Tuning an antibody Fv against a YCII-related domain-containing protein

An arginine on one of the target's strands is the landmark of this site, with acidic residues nearby and hydrophobic patches on the surrounding helices. The target is a YCII-related domain-containing protein, possibly just one domain of it. Every structure and outcome here is computed, and nothing comes from an assay.

Target: MKFLMLVFSDPARSSDEEPPVPIEQWVEEAYGSGKATDGDRLRPSAEARTIRRRDGEVRVTDGPATPAHVEIAGFDILECADMEEAIALAGRHPMATAGIIELRPAWPLDL

Starting Fv: VH: QVQLVQSGGGLVQPGGSLRVSCAASGFKLRDYAMDWVRQAPGKGFEWVGRSTFHPTRWTTEYAASVRGRFTISRHTSEDLLYLELNTVKTEDTAVYFCARLQGKVWLYNSPQSPLGIWGQGTMVTVSS VL: DIQMTQSPSSVSASVGDRVIITCRASQGIYSYLAWYQQKPGRAPRLLIYDASKLESGVPSRFSGRGSGTEFTLTINSLQPEDFATYYCQQYYDERTTFGGGTKVEIK

The predicted pose of the binder on its target:
């Protein structure tokens, strides 16, 4: 099953709690096994551009489409057997400790 | 106490080599991107290079003026960072600083971080 | 590379004066700008980051503002210990660049 793993920074979180594994080990486990296939860090939401077309005109506004108290900071694409495996893998990521992780199962289109 | 303690440097002839060392204390080097920055006598700062974590591994980037001649390396378990200067030129004469980027490498702010902690600097003089 | 143009190159001021230092970027850098203080023979000290945020332990007489291409560092009520050279730095991209510096001399 494919999952979008969204990684959020939480500006309100101030903690020295150590993650269960270092980032290098998590990357080796996730990407080395093929359970993560793509990912990157994202630039802050202040650099986002939101695009709409209304009445035939494209309007581009600065900032994210939905204001939020937490920042999307990165993503990974996971290939896991099920949600339980995806949760176990995500829970070991340092940002599960330092921030917030959301897993969203993909729903493929039959095109 | 968080600090960076530098060693090495000194006098070297053009075409020669030397190594500058940077020891991290009070934090783990594996958590942070690190820069080398130099300051020629009486001049401003020039960025030399960066060691950072990229999606799958540690990577290094260099200023064009030093690429192919300088090498940044980490001995992460010992909290040591090195700059190896090879094929040096007189224009490489400067005080060399190691500096820590402020954000941890798994946080989104790693590439958009200032240099919060600086070493004391190491003088490198390239002269015949 | 993003060029950072800093002005003035030097300023002479009295204790208690307000000093303003300007930094201009050759392109928009959002608020990815820091200010550093350097005293002779010493490493720089971070004062301000993200254009306007005060680093921990820095006196509140220092403040920064700006976004895009125009930035200022303000020293309110200059003190004798503020004699130093000040540098701006952009970190919008990985090839970070610095301003040429502003030397602040106390009369």
């Amino acid at each position: 099953m494919k999952f979008l793993m969204l990684v959020f920074s939480d500006p309100a979180r101030s903690s020295d709690e150590e993650p269960p594994v270092p980032i290098e080990q998590w990357v080796e486990e996730a990407y080395g096994s093929g359970k993560a296939t793509d990912g990157d860090r994202l630039r802050p939401s202040a650099e986002a551009r939101t695009i709409r077309r209304r009445d035939g005109e494209v309007r581009v506004t600065d900032g994210p489409a939905t204001p939020a108290h937490v920042e999307i900071a990165g993503f990974d694409i996971l290939e896991c057997a099920d949600m339980e495996e995806a949760i176990a893998l995500a829970g070991r990521h340092p940002m599960a400790t330092a921030g917030i992780i959301e897993l969203r199962p993909a729903w493929p289109l039959d095109l | 106490q968080v600090q960076l303690v530098q060693s090495g440097g000194g006098l070297v002839q053009p075409g020669g080599s030397l190594r500058v060392s940077c020891a991290a204390s009070g934090f783990k080097l594996r958590d942070y991107a690190m820069d080398w920055v130099r300051q020629a006598p009486g001049k401003g700062f020039e960025w030399v290079g960066r060691s950072t974590f990229h999606p799958t591994r540690w990577t290094t980037e260099y200023a064009a003026s030093v690429r192919g001649r300088f090498t940044i390396s980490r001995h992460t378990s010992e909290d040591l960072l090195y700059l190896e200067l090879n094929t040096v030129k007189t224009e490489d004469t400067a005080v060399y600083f190691c500096a820590r980027l402020q954000g941890k490498v798994w946080l989104y702010n790693s590439p958009q971080s200032p240099l919060g902690i600086w070493g004391q600097g190491t003088m490198v003089t390239v002269s015949s | 590379d993003i060029q950072m143009t800093q002005s003035p190159s030097s300023v002479s001021a009295s204790v208690g004066d307000r000093v303003i230092i300007t930094c201009r970027a050759s392109q928009g850098i959002y608020s990815y700008l820091a200010w550093y203080q350097q005293k002779p023979g010493r490493a720089p000290r971070l004062l301000i980051y993200d254009a306007s945020k005060l680093e921990s332990g820095v006196p509140s007489r220092f403040s920064g503002r700006g976004s895009g291409t125009e930035f200022t560092l303000t020293i309110n009520s200059l003190q004798p210990e503020d004699f130093a050279t000040y540098y701006c730095q952009q970190y919008y991209d990985e090839r970070t660049t610095f301003g040429g510096g502003t030397k602040v001399e106390i009369k």

HC and LC mark the binder's heavy and light chains, numbered sequentially along each chain rather than by an antibody scheme. Each design is built on and compared with the reference, meaning the best design so far.

Design 1. Relative to the starting reference, HC R30->N + HC T56->F + LC Y32->F makes the predicted interaction far weaker. Originally, HC R30 rests on target P22, HC T56 on target V27, and LC Y32 on target P44 and E47, hydrogen bonding to the latter. Phenylalanine lacks the hydroxyl for that bond, but the variant has no reliable pose, so any of the swaps could be responsible.

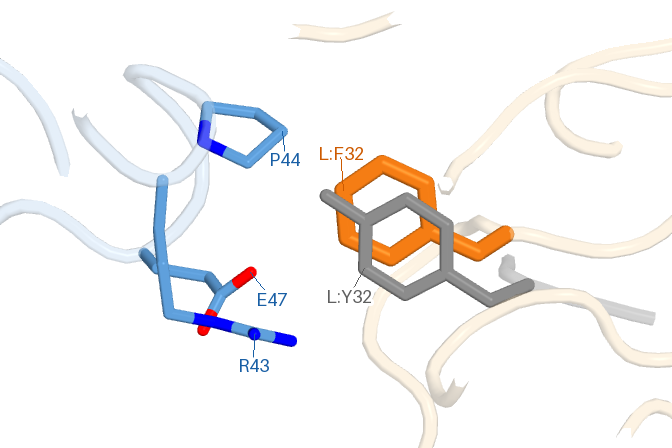
LC Y32->F near target R43, P44 and E47, with the old side chain gray, the new one orange and target residues blue. Throughout, dashed lines are the polar contacts of just the one model drawn; the text counts only contacts that most of the models share.

Design 2. HC H54->T + HC P111->S makes for an essentially unchanged binder in the model. In CDR-H3, HC S111 hydrogen bonds to target R41 where proline only packed. HC 54 loses its faint contact with that arginine, and HC T56 shifts from target V27 to Y31. These small trades may cancel, and the reference stays.

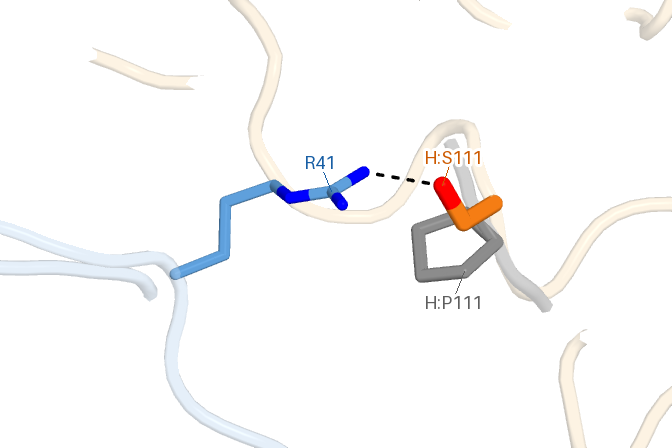
HC P111->S beside target R41.

Design 3. HC P55->V + LC Y92->L is predicted to boost binding. In CDR-H2, proline only grazes target V27, G39 and D40, whereas valine settles against D40. LC 92 keeps its hydrogen bond to target R43, which uses the backbone and needs no tyrosine ring. Better packing at HC 55 is a plausible cause, though it isn't tested alone. Both swaps enter the reference.

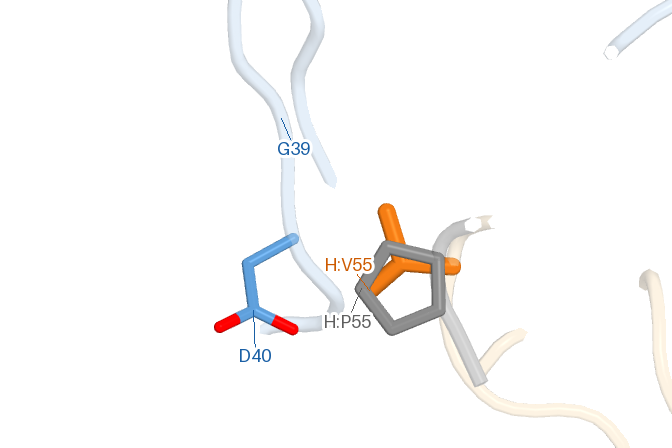
HC P55->V beside target G39 and D40.

Design 4. The HC R30->P + HC V55->I variant is modelled as a far worse binder than the reference. HC R30 had been skimming target E18, P22 and E24, and HC V55 lay against target D40. Proline removes a positive charge near acidic residues and constrains CDR-H1, while isoleucine may crowd the strand. Without a trustworthy pose, both remain guesses.

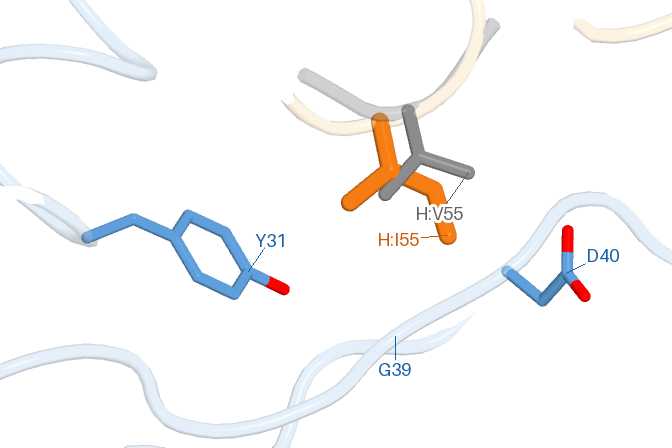
HC V55->I with target Y31, G39 and D40.

Design 5. Next comes HC Y108->N + LC Y32->N + LC E94->G, and predicted binding declines steeply. In the reference, HC Y108 lies against target V7, R41, A73, G74 and H93, hydrogen bonding to H93. Asparagine is probably too short to fill that space, or to replace LC Y32 on target P44 and E47. LC E94 only brushed target R41. The variant cannot be placed with confidence.

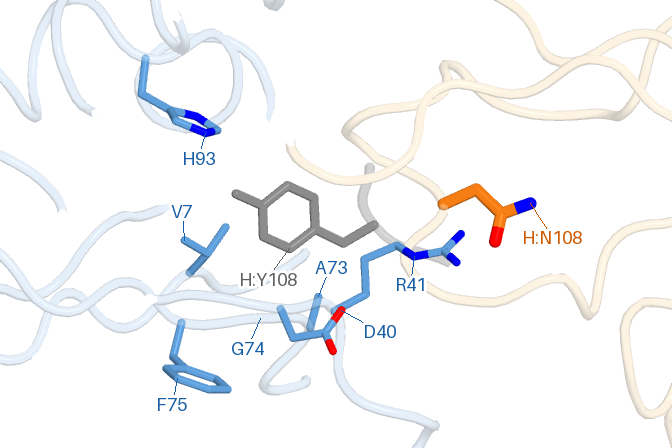
HC Y108->N laid onto the earlier design's pose, among target residues including V7, R41, A73 and H93.

Design 6. HC W106->Y + HC L107->I leaves the predicted interaction about as strong as the reference's. HC 106 keeps target I23 and P94 and trades P19 for M95, while HC I107 adds target A98 to its M95 contact. These side chains suit a hydrophobic patch, but HC Y108 loses its hold on target H93, perhaps offsetting any gain. Neither swap is kept.

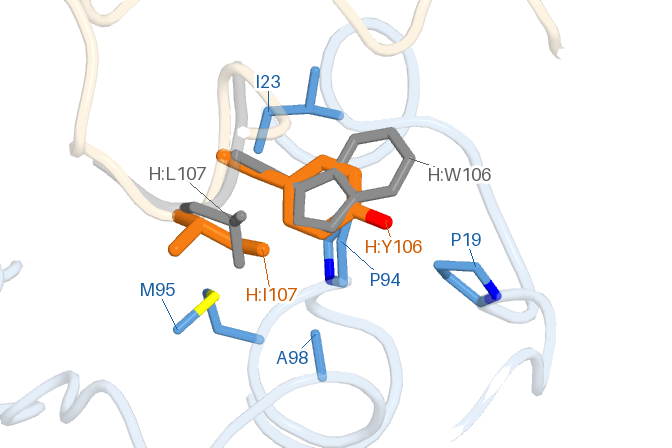
HC W106->Y + HC L107->I with target P19, I23, P94, M95 and A98.

Design 7. HC W106->Y + HC P111->D + HC Q112->I makes for a better predicted binder. HC Y106 retains target P19, I23 and P94 and adds M95. HC D111 turns simple packing on target R41 into a salt bridge. HC I112 gives up glutamine's hydrogen bond to target E47 but still lies against R43 and P44, where a nonpolar side chain can suit the proline ring. Credit can't be divided, and all three swaps carry forward.

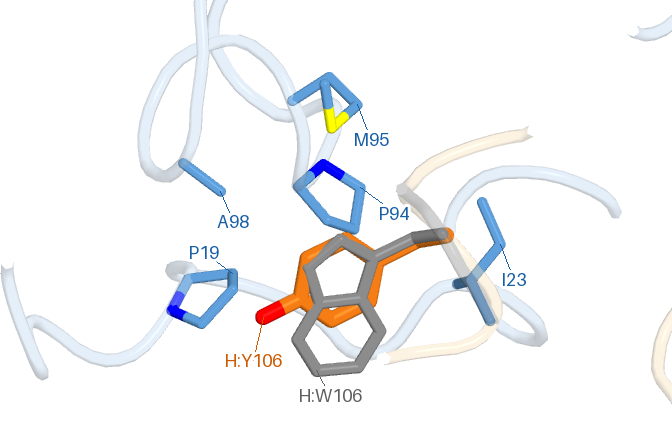
HC W106->Y with target P19, I23, P94, M95 and A98.

Design 8. HC F53->N + HC Y108->L + LC Y30->L is expected to compromise binding severely. HC F53 had covered target I23 and V27, LC Y30 had leaned on target E47, and HC Y108 had hydrogen bonded to target D76 and H93. Leucine cannot make those bonds, and asparagine is a poor match for a hydrophobic helix face. No dependable pose emerges to show which loss matters most.

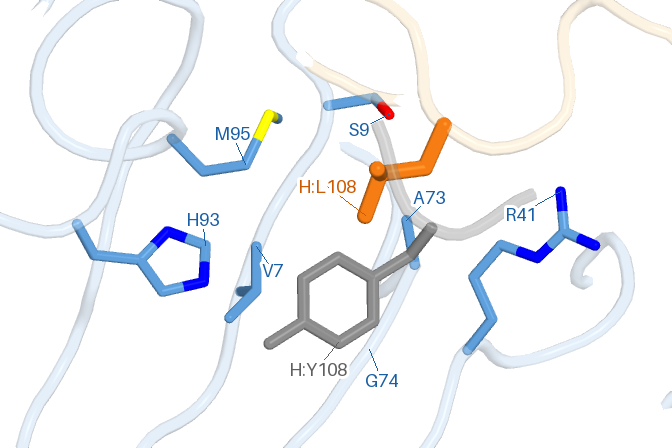
HC Y108->L among target residues including V7, R41, A73, H93 and M95.

Design 9. The HC H54->Q + HC L107->G variant is computed to bind better than the reference. The contacts don't explain this well. HC 54 loses its hydrogen bond to target D40 and most of its contact with R41, and HC G107 only grazes target A73 and M95, where leucine packed on M95. HC D111 loses its salt bridge, and HC Y106 leaves target P19. HC Y108 does gain packing on target D76, so glycine may let the loop seat it better. This becomes the reference.

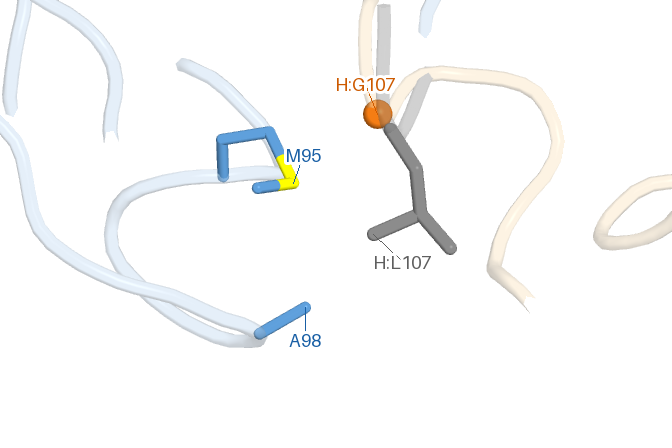
HC L107->G near target M95 and A98.

Design 10. With HC Y108->F + LC Y32->D, the predicted outcome is a large decline. Phenylalanine keeps the ring but drops the hydroxyl that can bond to target D76 and H93. Aspartate replaces a hydrogen-bond donor to target E47 with a like charge. Either could be costly, and the pose is too uncertain to separate them.

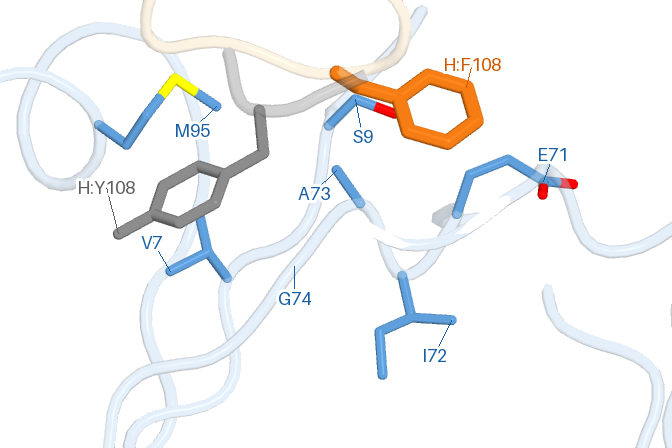
HC Y108->F laid onto the earlier design's pose, with target residues including V7, A73, G74 and M95.

Design 11. Relative to the reference, HC V55->T + HC T56->I + HC Y106->L makes the modelled interaction much weaker. HC T55 adds a hydrogen bond to target D40, HC I56 keeps target V27 and Y31, and the HC D111 salt bridge returns. However, HC L106 no longer reaches target I23, HC Y108 loses its bond to target H93, and HC N109 lets go of target A73 and the L42 backbone. That suggests a poorly seated CDR-H3.

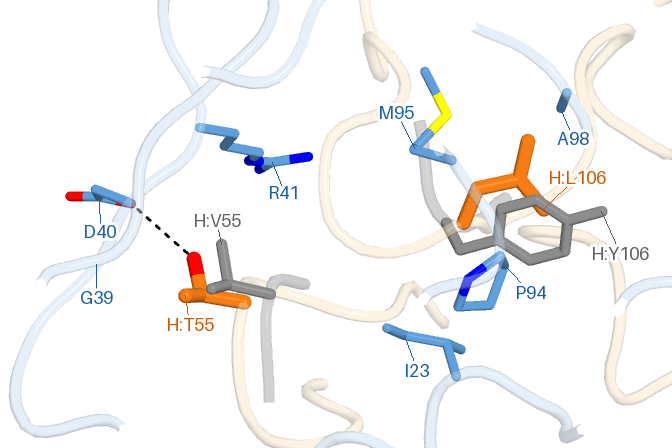
HC Y106->L + HC V55->T with target residues including I23, D40, P94 and M95.

Design 12. HC Y106->W + HC G107->F + HC I112->L makes for a worse predicted binder. HC W106 adds target P19, HC F107 packs on target M95 and A98, and HC L112 keeps target R43 and P44. HC Q54 and D111 also engage target R41. The added contacts don't account for the decline, though losing glycine's flexibility might.

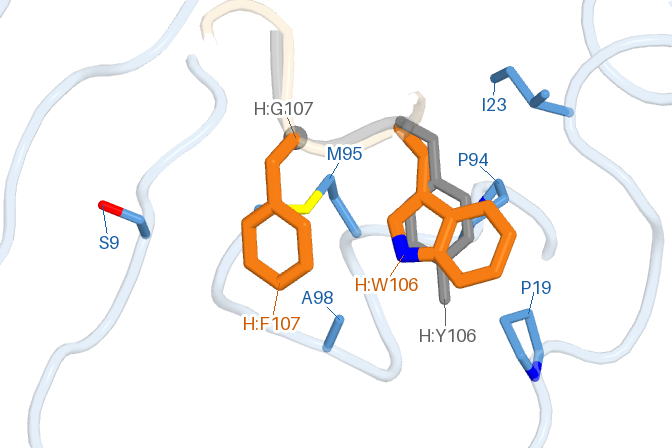
HC Y106->W + HC G107->F with target residues including P19, I23, P94, M95 and A98.

Design 13. HC Y106->I + HC N109->W + LC Y32->M appears to compromise predicted binding badly. HC I106 keeps tyrosine's partners, and HC W109 retains the bond to the target L42 backbone while spreading onto S9, R43, P44 and E71. But HC I112 loses target R43, and LC M32 scarcely reaches target P44 and E47, with no hydrogen bond. Crowding by tryptophan and the loss of either tyrosine are all possible causes.

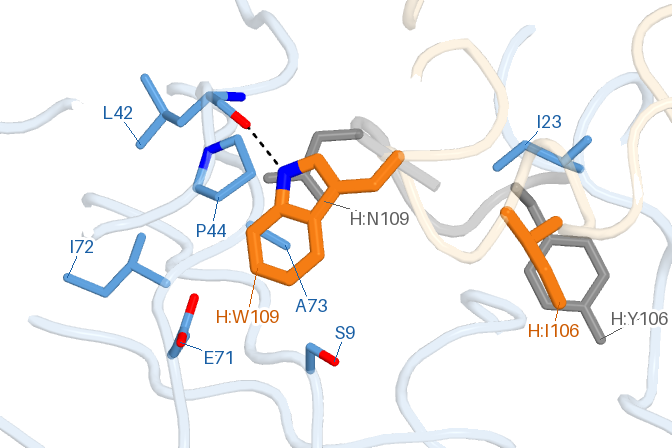
HC N109->W + HC Y106->I with target residues including I23, L42, P44, E71 and A73.

Design 14. The HC Y106->L + LC L92->V variant is predicted to bind far worse than the reference. LC V92 preserves the backbone bond to target R43, but HC L106 holds only target M95, losing I23 and P94. As in design 11, the HC D111 salt bridge returns while HC Y108 and N109 lose their bonds to target H93 and L42. The repeat points toward leucine at HC 106, although it is never tested alone.

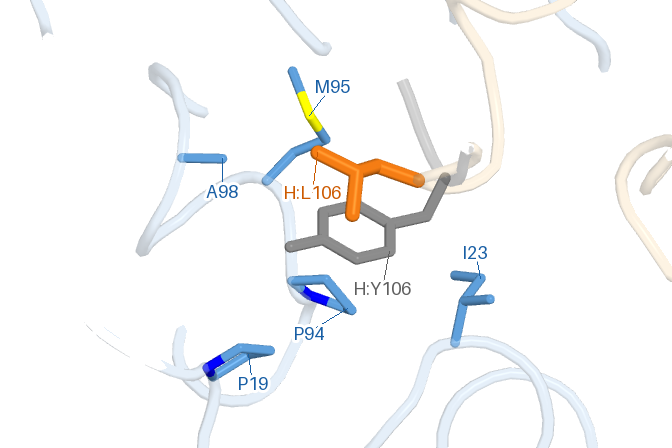
HC Y106->L with target P19, I23, P94, M95 and A98.

The best overall is design 9, predicted to bind far better than the start and with a confidently modelled interface. It carries HC H54->Q + HC P55->V + HC W106->Y + HC L107->G + HC P111->D + HC Q112->I + LC Y92->L.

Final Fv: VH: QVQLVQSGGGLVQPGGSLRVSCAASGFKLRDYAMDWVRQAPGKGFEWVGRSTFQVTRWTTEYAASVRGRFTISRHTSEDLLYLELNTVKTEDTAVYFCARLQGKVYGYNSDISPLGIWGQGTMVTVSS VL: DIQMTQSPSSVSASVGDRVIITCRASQGIYSYLAWYQQKPGRAPRLLIYDASKLESGVPSRFSGRGSGTEFTLTINSLQPEDFATYYCQQYLDERTTFGGGTKVEIK

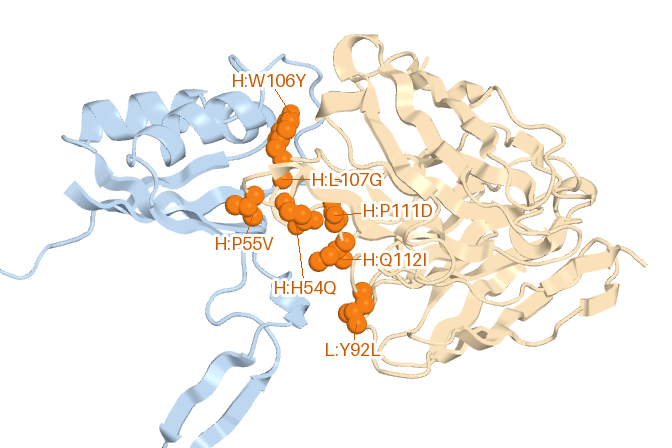
The final complex, with the target pale blue, the binder pale orange and side chains that differ from the start as orange spheres.

So what does this target want? The predictions favor a tyrosine at HC 108, lying on the target's strands and bonding to D76 and H93, and another at LC 32, against target P44 and E47. They favor aromatics at HC 106, on target I23, P94 and M95, and at HC 53, on target I23 and V27. Around these sit compact residues: HC V55 on target D40, glycine at HC 107, HC N109 at the target L42 backbone and HC I112 on target R43 and P44. Complementary charges complete the final model, with HC K28 and R30 pairing with target E18, and LC E94 with target R41.

The predictions argue against replacing either key tyrosine, using leucine or isoleucine at HC 106, or adding bulk just to gain contacts. The HC D111 salt bridge is no guide by itself, since it is absent from the best design and present in several poorer ones. All swaps come in groups, so these preferences for individual positions remain inferences.